# Mutations in a minibinder designed against a Chloroflexota serine peptidase

The starting design was a 63-residue minibinder modelled against a prolyl oligopeptidase family serine peptidase from Chloroflexota, possibly a single domain of that protein. All structures and binding effects described here were computed, not measured.

Target sequence: MIEAVTWVRGQQDVAHLGVLGYSLGGITSILGAAQEERIEAVIAEGGFYDLVADITDEGGDPSWQQSLTYRLILFFFQRETGIDAHEVSPISVIGRISPRPLLLIYGEREAAETRPQEQLARAGEPKELWIVPDCWHGGYLDVAPEEWEERVVVFFDGAFQ

Starting binder sequence: MRKVETAEELFEAMRRMLREGGPVLIERGRDPDGEPAVYLTDPFRRDPDGEPERVWIKAELIQ

Predicted structure:
């Protein structure tokens, strides 16, 4: 994350910088922003509160392709952050984002497994949670496209004041 | 780096970048003419020139 932000800020036309991530990208956005203060605002959607448990325990028996994917994710996570994902969870660092604004987005049908209210409770202000009604993991833009677009734009516009 | 011409194209690019598993960096800045612009960057995917994948739009087109 630090190298990517450094490259982006090397461009002459940057005034404000935020991050938006989905699923593993959402977790990466939280972990990255906790270490990179130049990220001014965070939207994380569909992430899990325990990265290792989410990868290894999400539904039982992973295929060999899923197992390889998990290993690559953990490898690149550690390479990019210097942190062993087995030793850190997003919940442990989500409070470090404050006072930068955070928006969490989850589907109603995934909420029992992802526990978004518990994640929000560990975050500092300003913070917001949007539960998309009747929505599964990753379906936010499909179920509520106009509201998703509006909330994303309004959030970053407000943050970049 | 790809310029898009409508808000619809911008959000479609954002959807694709999000589903491909990386975080998306969202930048407020200026285009080469000095006008307000928004940039989307995938920090972990490279274009054919070896630079981070990037999409941008004039800010006035996001309405």
């Amino acid at each position: 994350m630090i190298e990517a932000v450094t490259w982006v800020r090397g461009q002459q036309d940057v005034a404000h910088l935020g991050v938006l991530g989905y699923s593993l990208g959402g977790i990466t956005s939280i972990l990255g922003a906790a270490q990179e203060e130049r990220i001014e605002a965070v939207i994380a959607e569909g992430g899990f509160y325990d990265l290792v448990a989410d990868i290894t325990d999400e539904g039982g028996d992973p295929s060999w392709q899923q197992s390889l994917t998990y290993r690559l994710i953990l490898f690149f996570f550690q390479r990019e952050t210097g942190i062993d994902a087995h030793e850190v969870s997003p919940i442990s660092v989500i409070g470090r984002i404050s006072p930068r604004p955070l928006l969490l987005i989850y589907g109603e049908r995934e909420a029992a497994e992802t526990r978004p209210q518990e994640q929000l409770a560990r975050a500092g202000e300003p913070k917001e949670l949007w539960i998309v009604p009747d929505c599964w993991h990753g379906g936010y833009l499909d179920v509520a496209p106009e509201e998703w677009e509006e909330r994303v734009v309004v959030f970053f516009d407000g943050a970049f004041q | 780096m790809r310029k898009v011409e409508t808000a619809e194209e911008l959000f479609e690019a954002m959807r694709r970048m999000l589903r491909e598993g990386g975080p998306v960096l969202i930048e407020r800045g200026r285009d080469p003419d000095g006008e307000p612009a928004v940039y989307l960057t995938d920090p972990f995917r490279r274009d054919p020139d070896g630079e981070p994948e990037r999409v941008w739009i004039k800010a006035e087109l996001i309405q």

The binder's first strand paired with a target strand, with V24, I26 and R28 forming backbone hydrogen bonds to target L20, G18, and A15 and H16, respectively. From the binder's first helix, F11 lay against target E149 and V153, M14 and L18 met target L20 and W148, and R15 formed a salt bridge with target D142. Binder T41, E51, P52 and R54 gathered around target W7 and V8.

## 1. F11→Y and R28→F

For the F11→Y, R28→F variant, predicted affinity fell far below that of the starting design. In the binder's helix, Y11 still met target E149 but no longer reached V153. On the first strand, F28 gained target F156 but gave up the salt bridge to D157. Either loss could have contributed, and the starting design remained the running best.

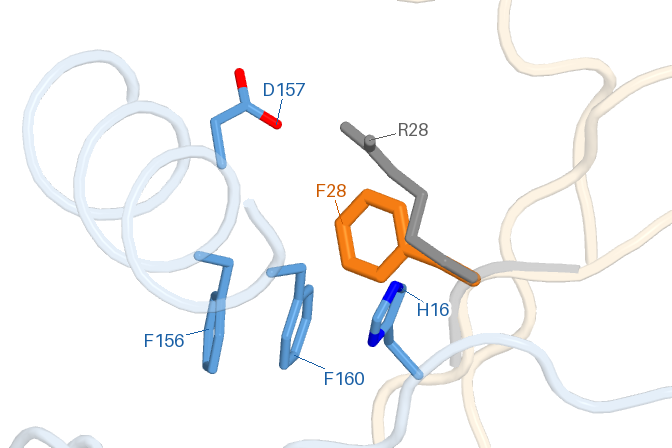
R28→F near target H16, F156, D157 and F160, with the old side chain gray, the new one orange and target residues blue. Only one of the repeated predictions is pictured each time, with dashes for its possible hydrogen bonds; the discussion ignores those that don't recur across predictions.

## 2. L10→F and R28→H

L10→F and R28→H were expected to raise affinity, and both were carried forward. H28 kept the backbone pairing and rested against target D157 and F160, so the arginine's salt bridge appeared dispensable. Helix position 10 made no lasting target contact with either side chain. The contacts did not show which mutation produced the gain.

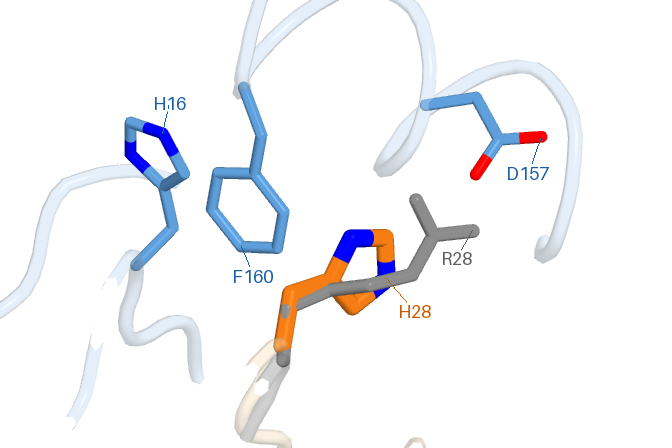
R28→H near target H16, D157 and F160.

## 3. L18→Y and I62→E

With L18→Y and I62→E present, the binder's predicted hold loosened sharply. Y18 hydrogen-bonded to target E45 but left G21 and W148, and binder M14 lost target L20. The larger, more polar ring probably fitted this hydrophobic patch poorly. Near the binder's C terminus, E62 lost the isoleucine's marginal contact with target V153.

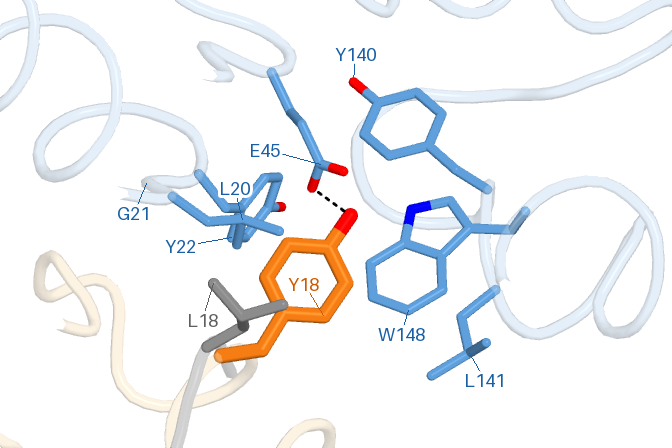
L18→Y near target L20, G21, Y22, E45 and W148.

## 4. I26→K and R54→I

The binder carrying I26→K and R54→I was predicted to bind more weakly than the running best. K26 kept its backbone bond and its contact with target F156 but lost L20, and a charge seemed ill suited to these nonpolar neighbours. On the third strand, I54 stayed against target W7 but could not replace the arginine's hydrogen bond to target Q12.

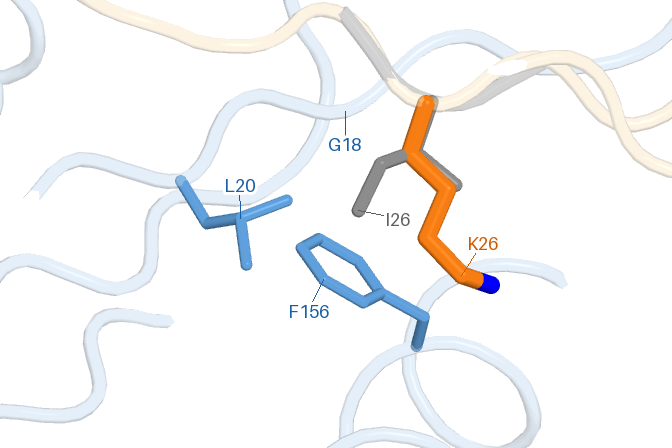
I26→K near target G18, L20 and F156.

## 5. G21→V and V24→Y

With G21→V and V24→Y, the binder was expected to bind far less avidly than the running best. Yet V21, in the loop before the first strand, added a backbone bond to target Y22 and touched Y22 and L24, while Y24 stayed paired with target L20. Binder T41 lost target V8. These contacts did not explain so large a decline, though replacing a loop glycine can strain a backbone.

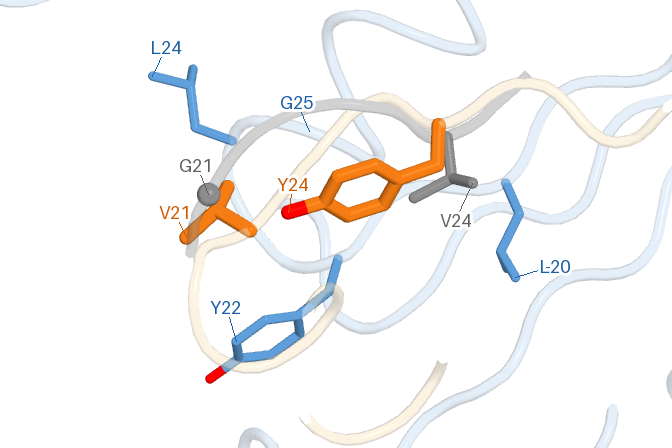
V24→Y and G21→V near target L20, Y22, L24 and G25.

## 6. L25→A and E27→A

For the L25→A, E27→A variant, predicted affinity stayed about level, and the running best was retained. Binder L25 had lain against target A4, L17 and V19, whereas A25 only grazed the surface. A27 kept target V14 but lost V8 and a hydrogen bond to Q12. These strand side chains appeared expendable, although small gains elsewhere, including binder M14 against target V152, may have compensated.

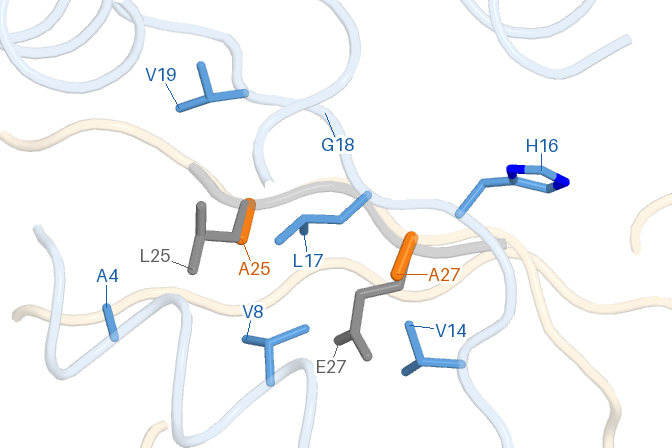
L25→A and E27→A near target A4, V8, V14, L17 and V19.

## 7. F11→K and V24→F

F11→K and V24→F were expected to lower affinity greatly. K11 formed a salt bridge with target E149 and touched L141 but left V153. F24 added a side-chain contact with target L20, while binder M14 and I26 both lost theirs. The new ion pair apparently could not offset the disturbed hydrophobic packing.

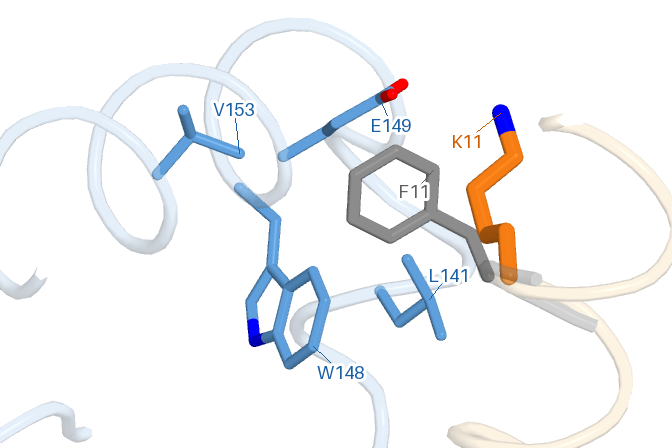
F11→K near target L141, W148, E149 and V153.

## 8. E27→D and E51→N

With E27→D and E51→N present, the predicted hold was essentially unchanged, and neither was kept. D27 retained target V8 and V14 and added L17, but lost the hydrogen bond to Q12. In a binder loop, N51 stayed against target W7 without the glutamate's hydrogen bond. Neither bond seemed important.

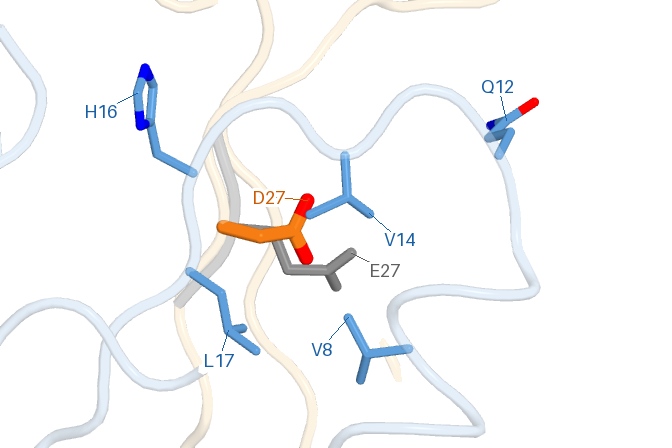
E27→D near target V8, Q12, V14 and L17.

## 9. R30→Y and F44→N

The binder carrying R30→Y and F44→N was predicted to bind more strongly and became the running best. Both mutations lay in loops at the margin of the interface. Y30 brushed target A15 as well as D13, N44 lost a faint contact with target E80, and binder T41 gained target W7. Such small shifts did not clearly account for the improvement.

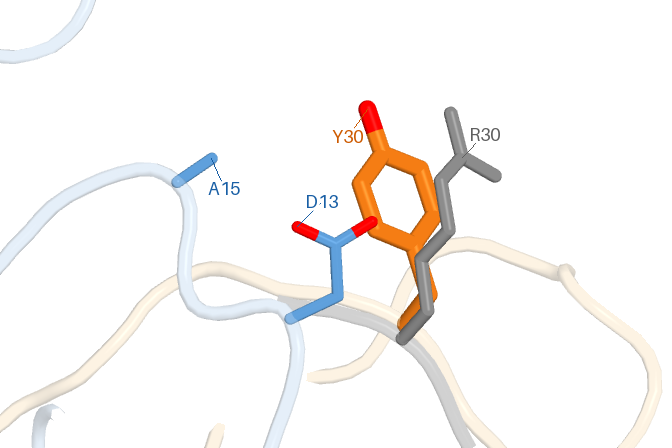
R30→Y near target D13 and A15.

## 10. F11→H and I62→V

With F11→H and I62→V, the binder was expected to bind much less avidly than the running best. H11 hydrogen-bonded to target E149 but, like tyrosine and lysine, lost V153. V62 remained peripheral, and binder R19 lost a hydrogen bond to the backbone of target G138. A polar ring appeared to be a poor substitute for phenylalanine.

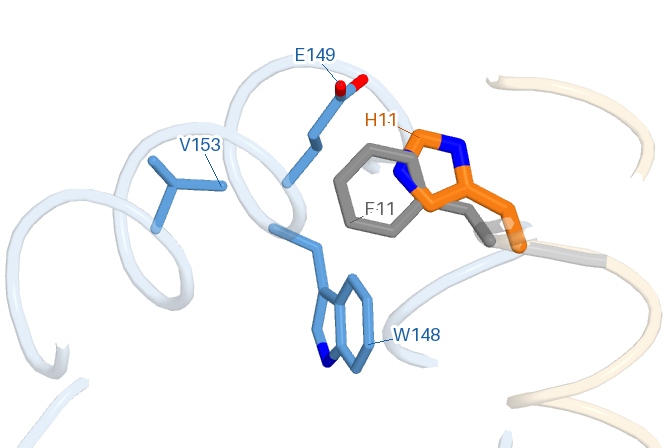
F11→H near target W148, E149 and V153.

## 11. E27→R and E51→A

For the E27→R, E51→A variant, predicted affinity fell. R27 formed a salt bridge with target D13 but left V8, while A51 settled against target W7. Binder T41 and P43 lost target W7 and A4, respectively. The long arginine may have unsettled this flank, but its effect could not be separated from the alanine's.

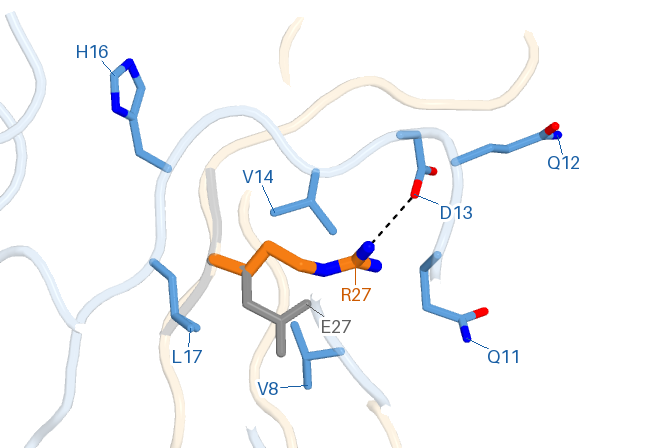
E27→R near target V8, D13 and V14.

## 12. I26→V and H28→F

I26→V and H28→F were expected to lower affinity. Both preserved the strand's backbone bonds. V26, one carbon smaller than isoleucine, lost target L20 just as lysine had, suggesting that reach mattered here as well as hydrophobicity. F28 exchanged target D157 for F156.

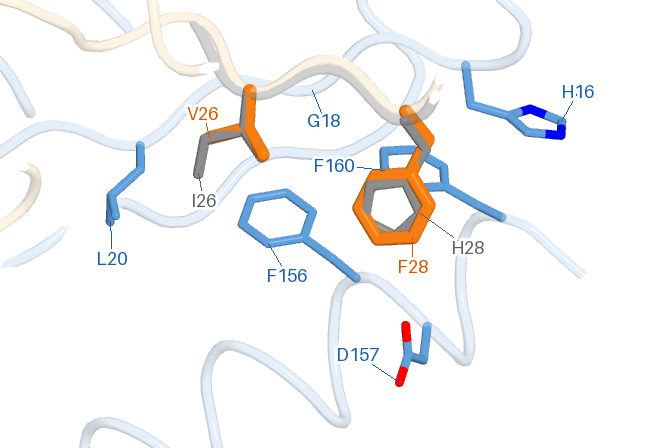
H28→F and I26→V near target L20, F156, D157 and F160.

## 13. R54→I and I62→F

With R54→I and I62→F present, the predicted hold loosened. This time I54 made no lasting target contact, and binder T41 also lost target W7. F62 sat more firmly on target V153 than isoleucine had, but this apparently did not make up for the thinner cover around the tryptophan.

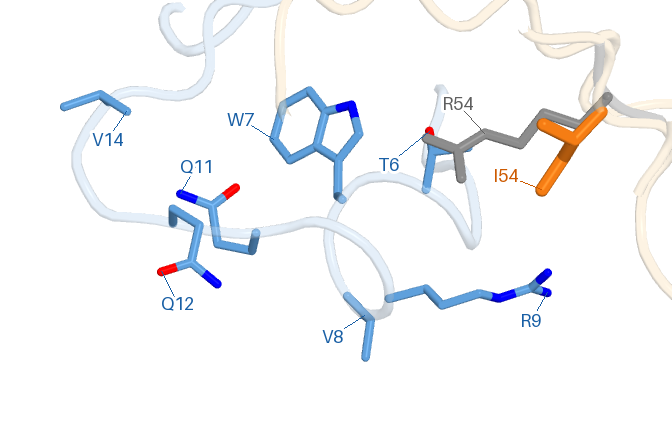
R54→I near target W7, V8 and Q12.

## 14. R19→Y and E51→K

The binder carrying R19→Y and E51→K was predicted to bind about as strongly as the running best and was not adopted. In the helix, Y19 traded a salt bridge to target D142 and a hydrogen bond to G138 for contacts with Y22 and L141 and a hydrogen bond to E45, plausibly an even exchange. Position 51 only skimmed target W7 with either charge.

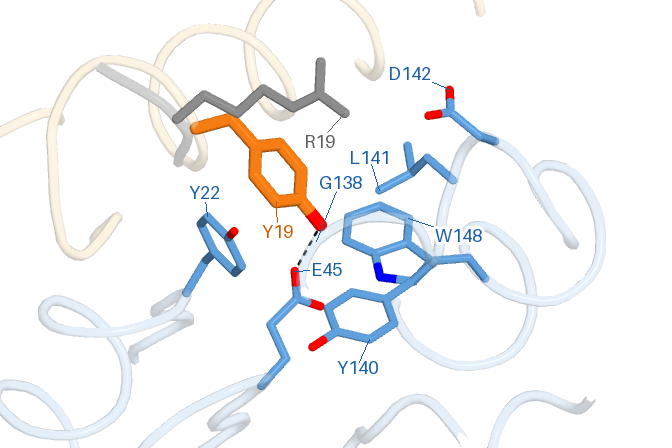
R19→Y near target Y22, E45, G138, L141 and D142.

## 15. F11→L and E27→A

With F11→L and E27→A, the binder was expected to bind less avidly than the running best. L11 moved from target E149 and V153 to L141 and W148, and A27 lost target V8. Because E27→A had been tolerated alongside L25→A, position 11 was the likelier cause, suggesting that hydrophobicity alone did not suffice there.

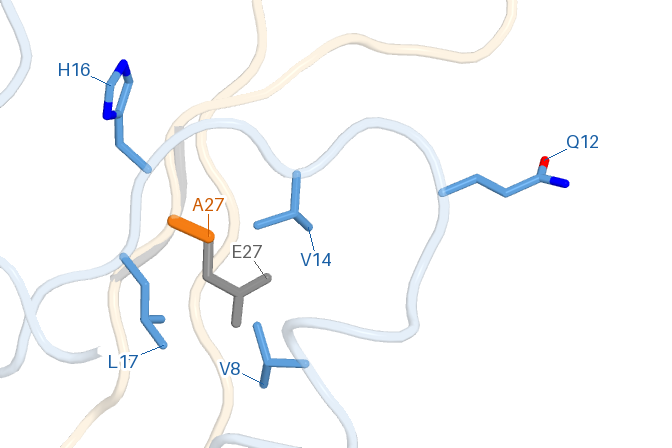
E27→A near target V8, V14 and L17.

## 16. H28→F and P52→E

For the H28→F, P52→E variant, predicted affinity declined. F28 met target H16 and F160 but again lacked D157. The loop proline had rested on target W7, whereas E52 scarcely reached it, and binder T41 lost W7 too. Removing a rigid, nonpolar residue beside the indole ring may have added to the cost.

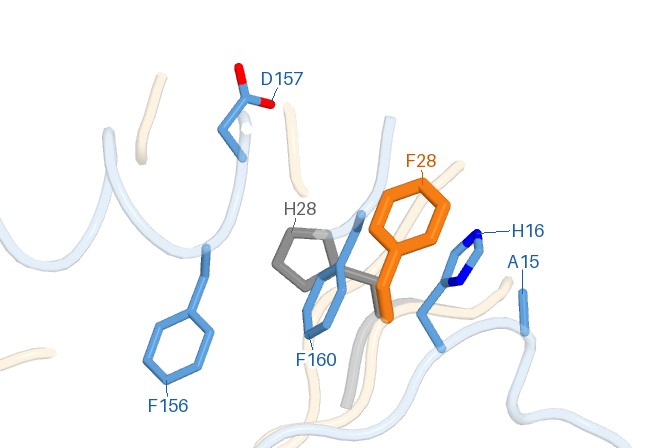
H28→F near target H16, D157 and F160.

## 17. L25→A and E27→G

L25→A and E27→G were expected to raise affinity, and this variant became the running best. Both positions retained only glancing contacts, while binder I26 gained side-chain contact with target G18 and binder H28 gained target F156. Less bulk may have let the paired strands seat more closely. The level result with two alanines hinted at a role for glycine, but that variant lacked R30→Y and F44→N.

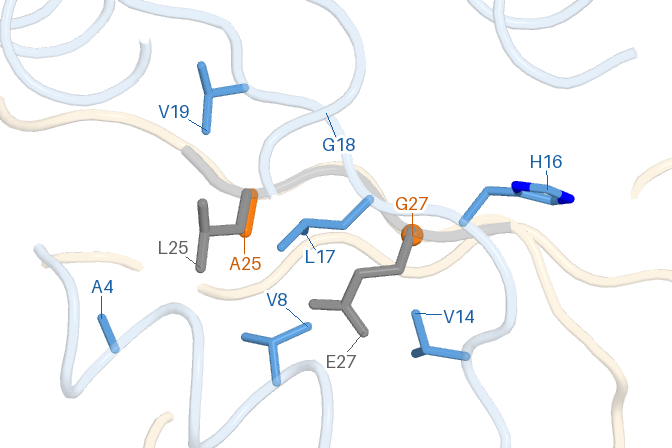
L25→A and E27→G near target A4, V8, V14, L17 and V19.

## 18. F11→R and H28→F

With F11→R and H28→F present, the predicted hold weakened severely. R11 formed a salt bridge with target E149 and touched L141 and P145 but lost V153. F28 gained target H16 while losing F156 and D157. Both mutations repeated losses seen in earlier weakened variants, so neither could be singled out.

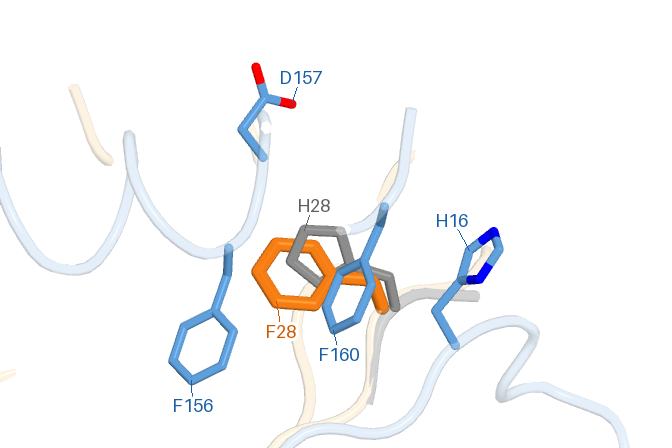
H28→F near target H16, F156, D157 and F160.

## 19. L18→Q and R54→E

The binder carrying L18→Q and R54→E was predicted to bind far more weakly than the running best. Like tyrosine, Q18 hydrogen-bonded to target E45 while losing G21 and W148, and binder M14 again lost target L20. E54 stayed against target W7 but lost the salt bridge to D13, which an acidic side chain would tend to repel. Binder R19 also lost its salt bridge to target D142.

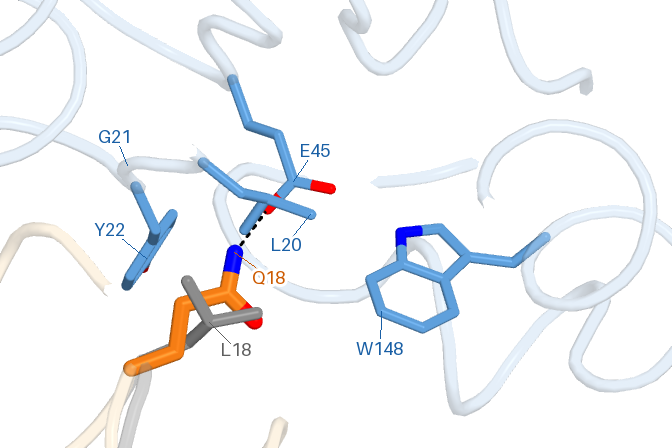
L18→Q near target L20, G21, Y22, E45 and W148.

## Final design and what the target favors

Variant 17 was the best overall, combining L10→F, L25→A, E27→G, R28→H, R30→Y and F44→N. It was predicted to bind far better than the starting design, with a confidently modelled interface.

Final binder sequence: MRKVETAEEFFEAMRRMLREGGPVAIGHGYDPDGEPAVYLTDPNRRDPDGEPERVWIKAELIQ

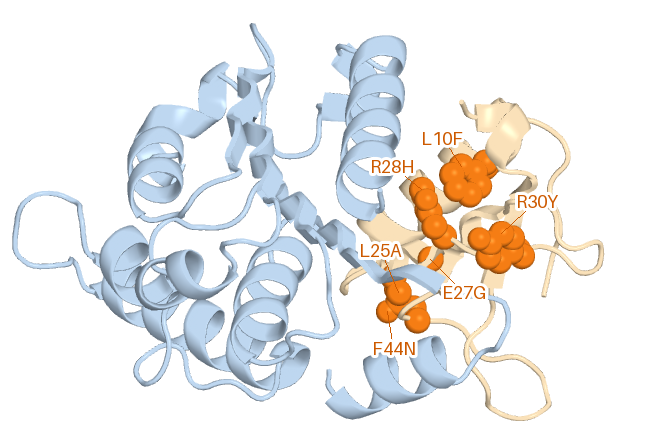
The final complex, with the target pale blue, the binder pale orange and side chains that differ from the start as orange spheres.

Because mutations came in pairs, preferences at single positions remained inferences. The predictions favored a binder strand paired with the target through the backbones of positions 24, 26 and 28, beside a hydrophobic helix face. They favored binder F11 against target V153, M14 and L18 against target L20 and W148, and I26 spanning target L20 and F156. Histidine suited position 28, beside target D157 and F160, and small residues suited positions 25 and 27. Around target W7, the predictions favored keeping binder P52 and R54, the latter also pairing with target D13. Positions 19 and 51 appeared more permissive.

The predictions argued against replacing binder F11, L18 or I26, and against aromatic residues at position 24 or phenylalanine at 28. Above all, new hydrogen bonds or salt bridges from positions 11 and 18 to target E149 or E45 never compensated, in these models, for the accompanying loss of hydrophobic fit.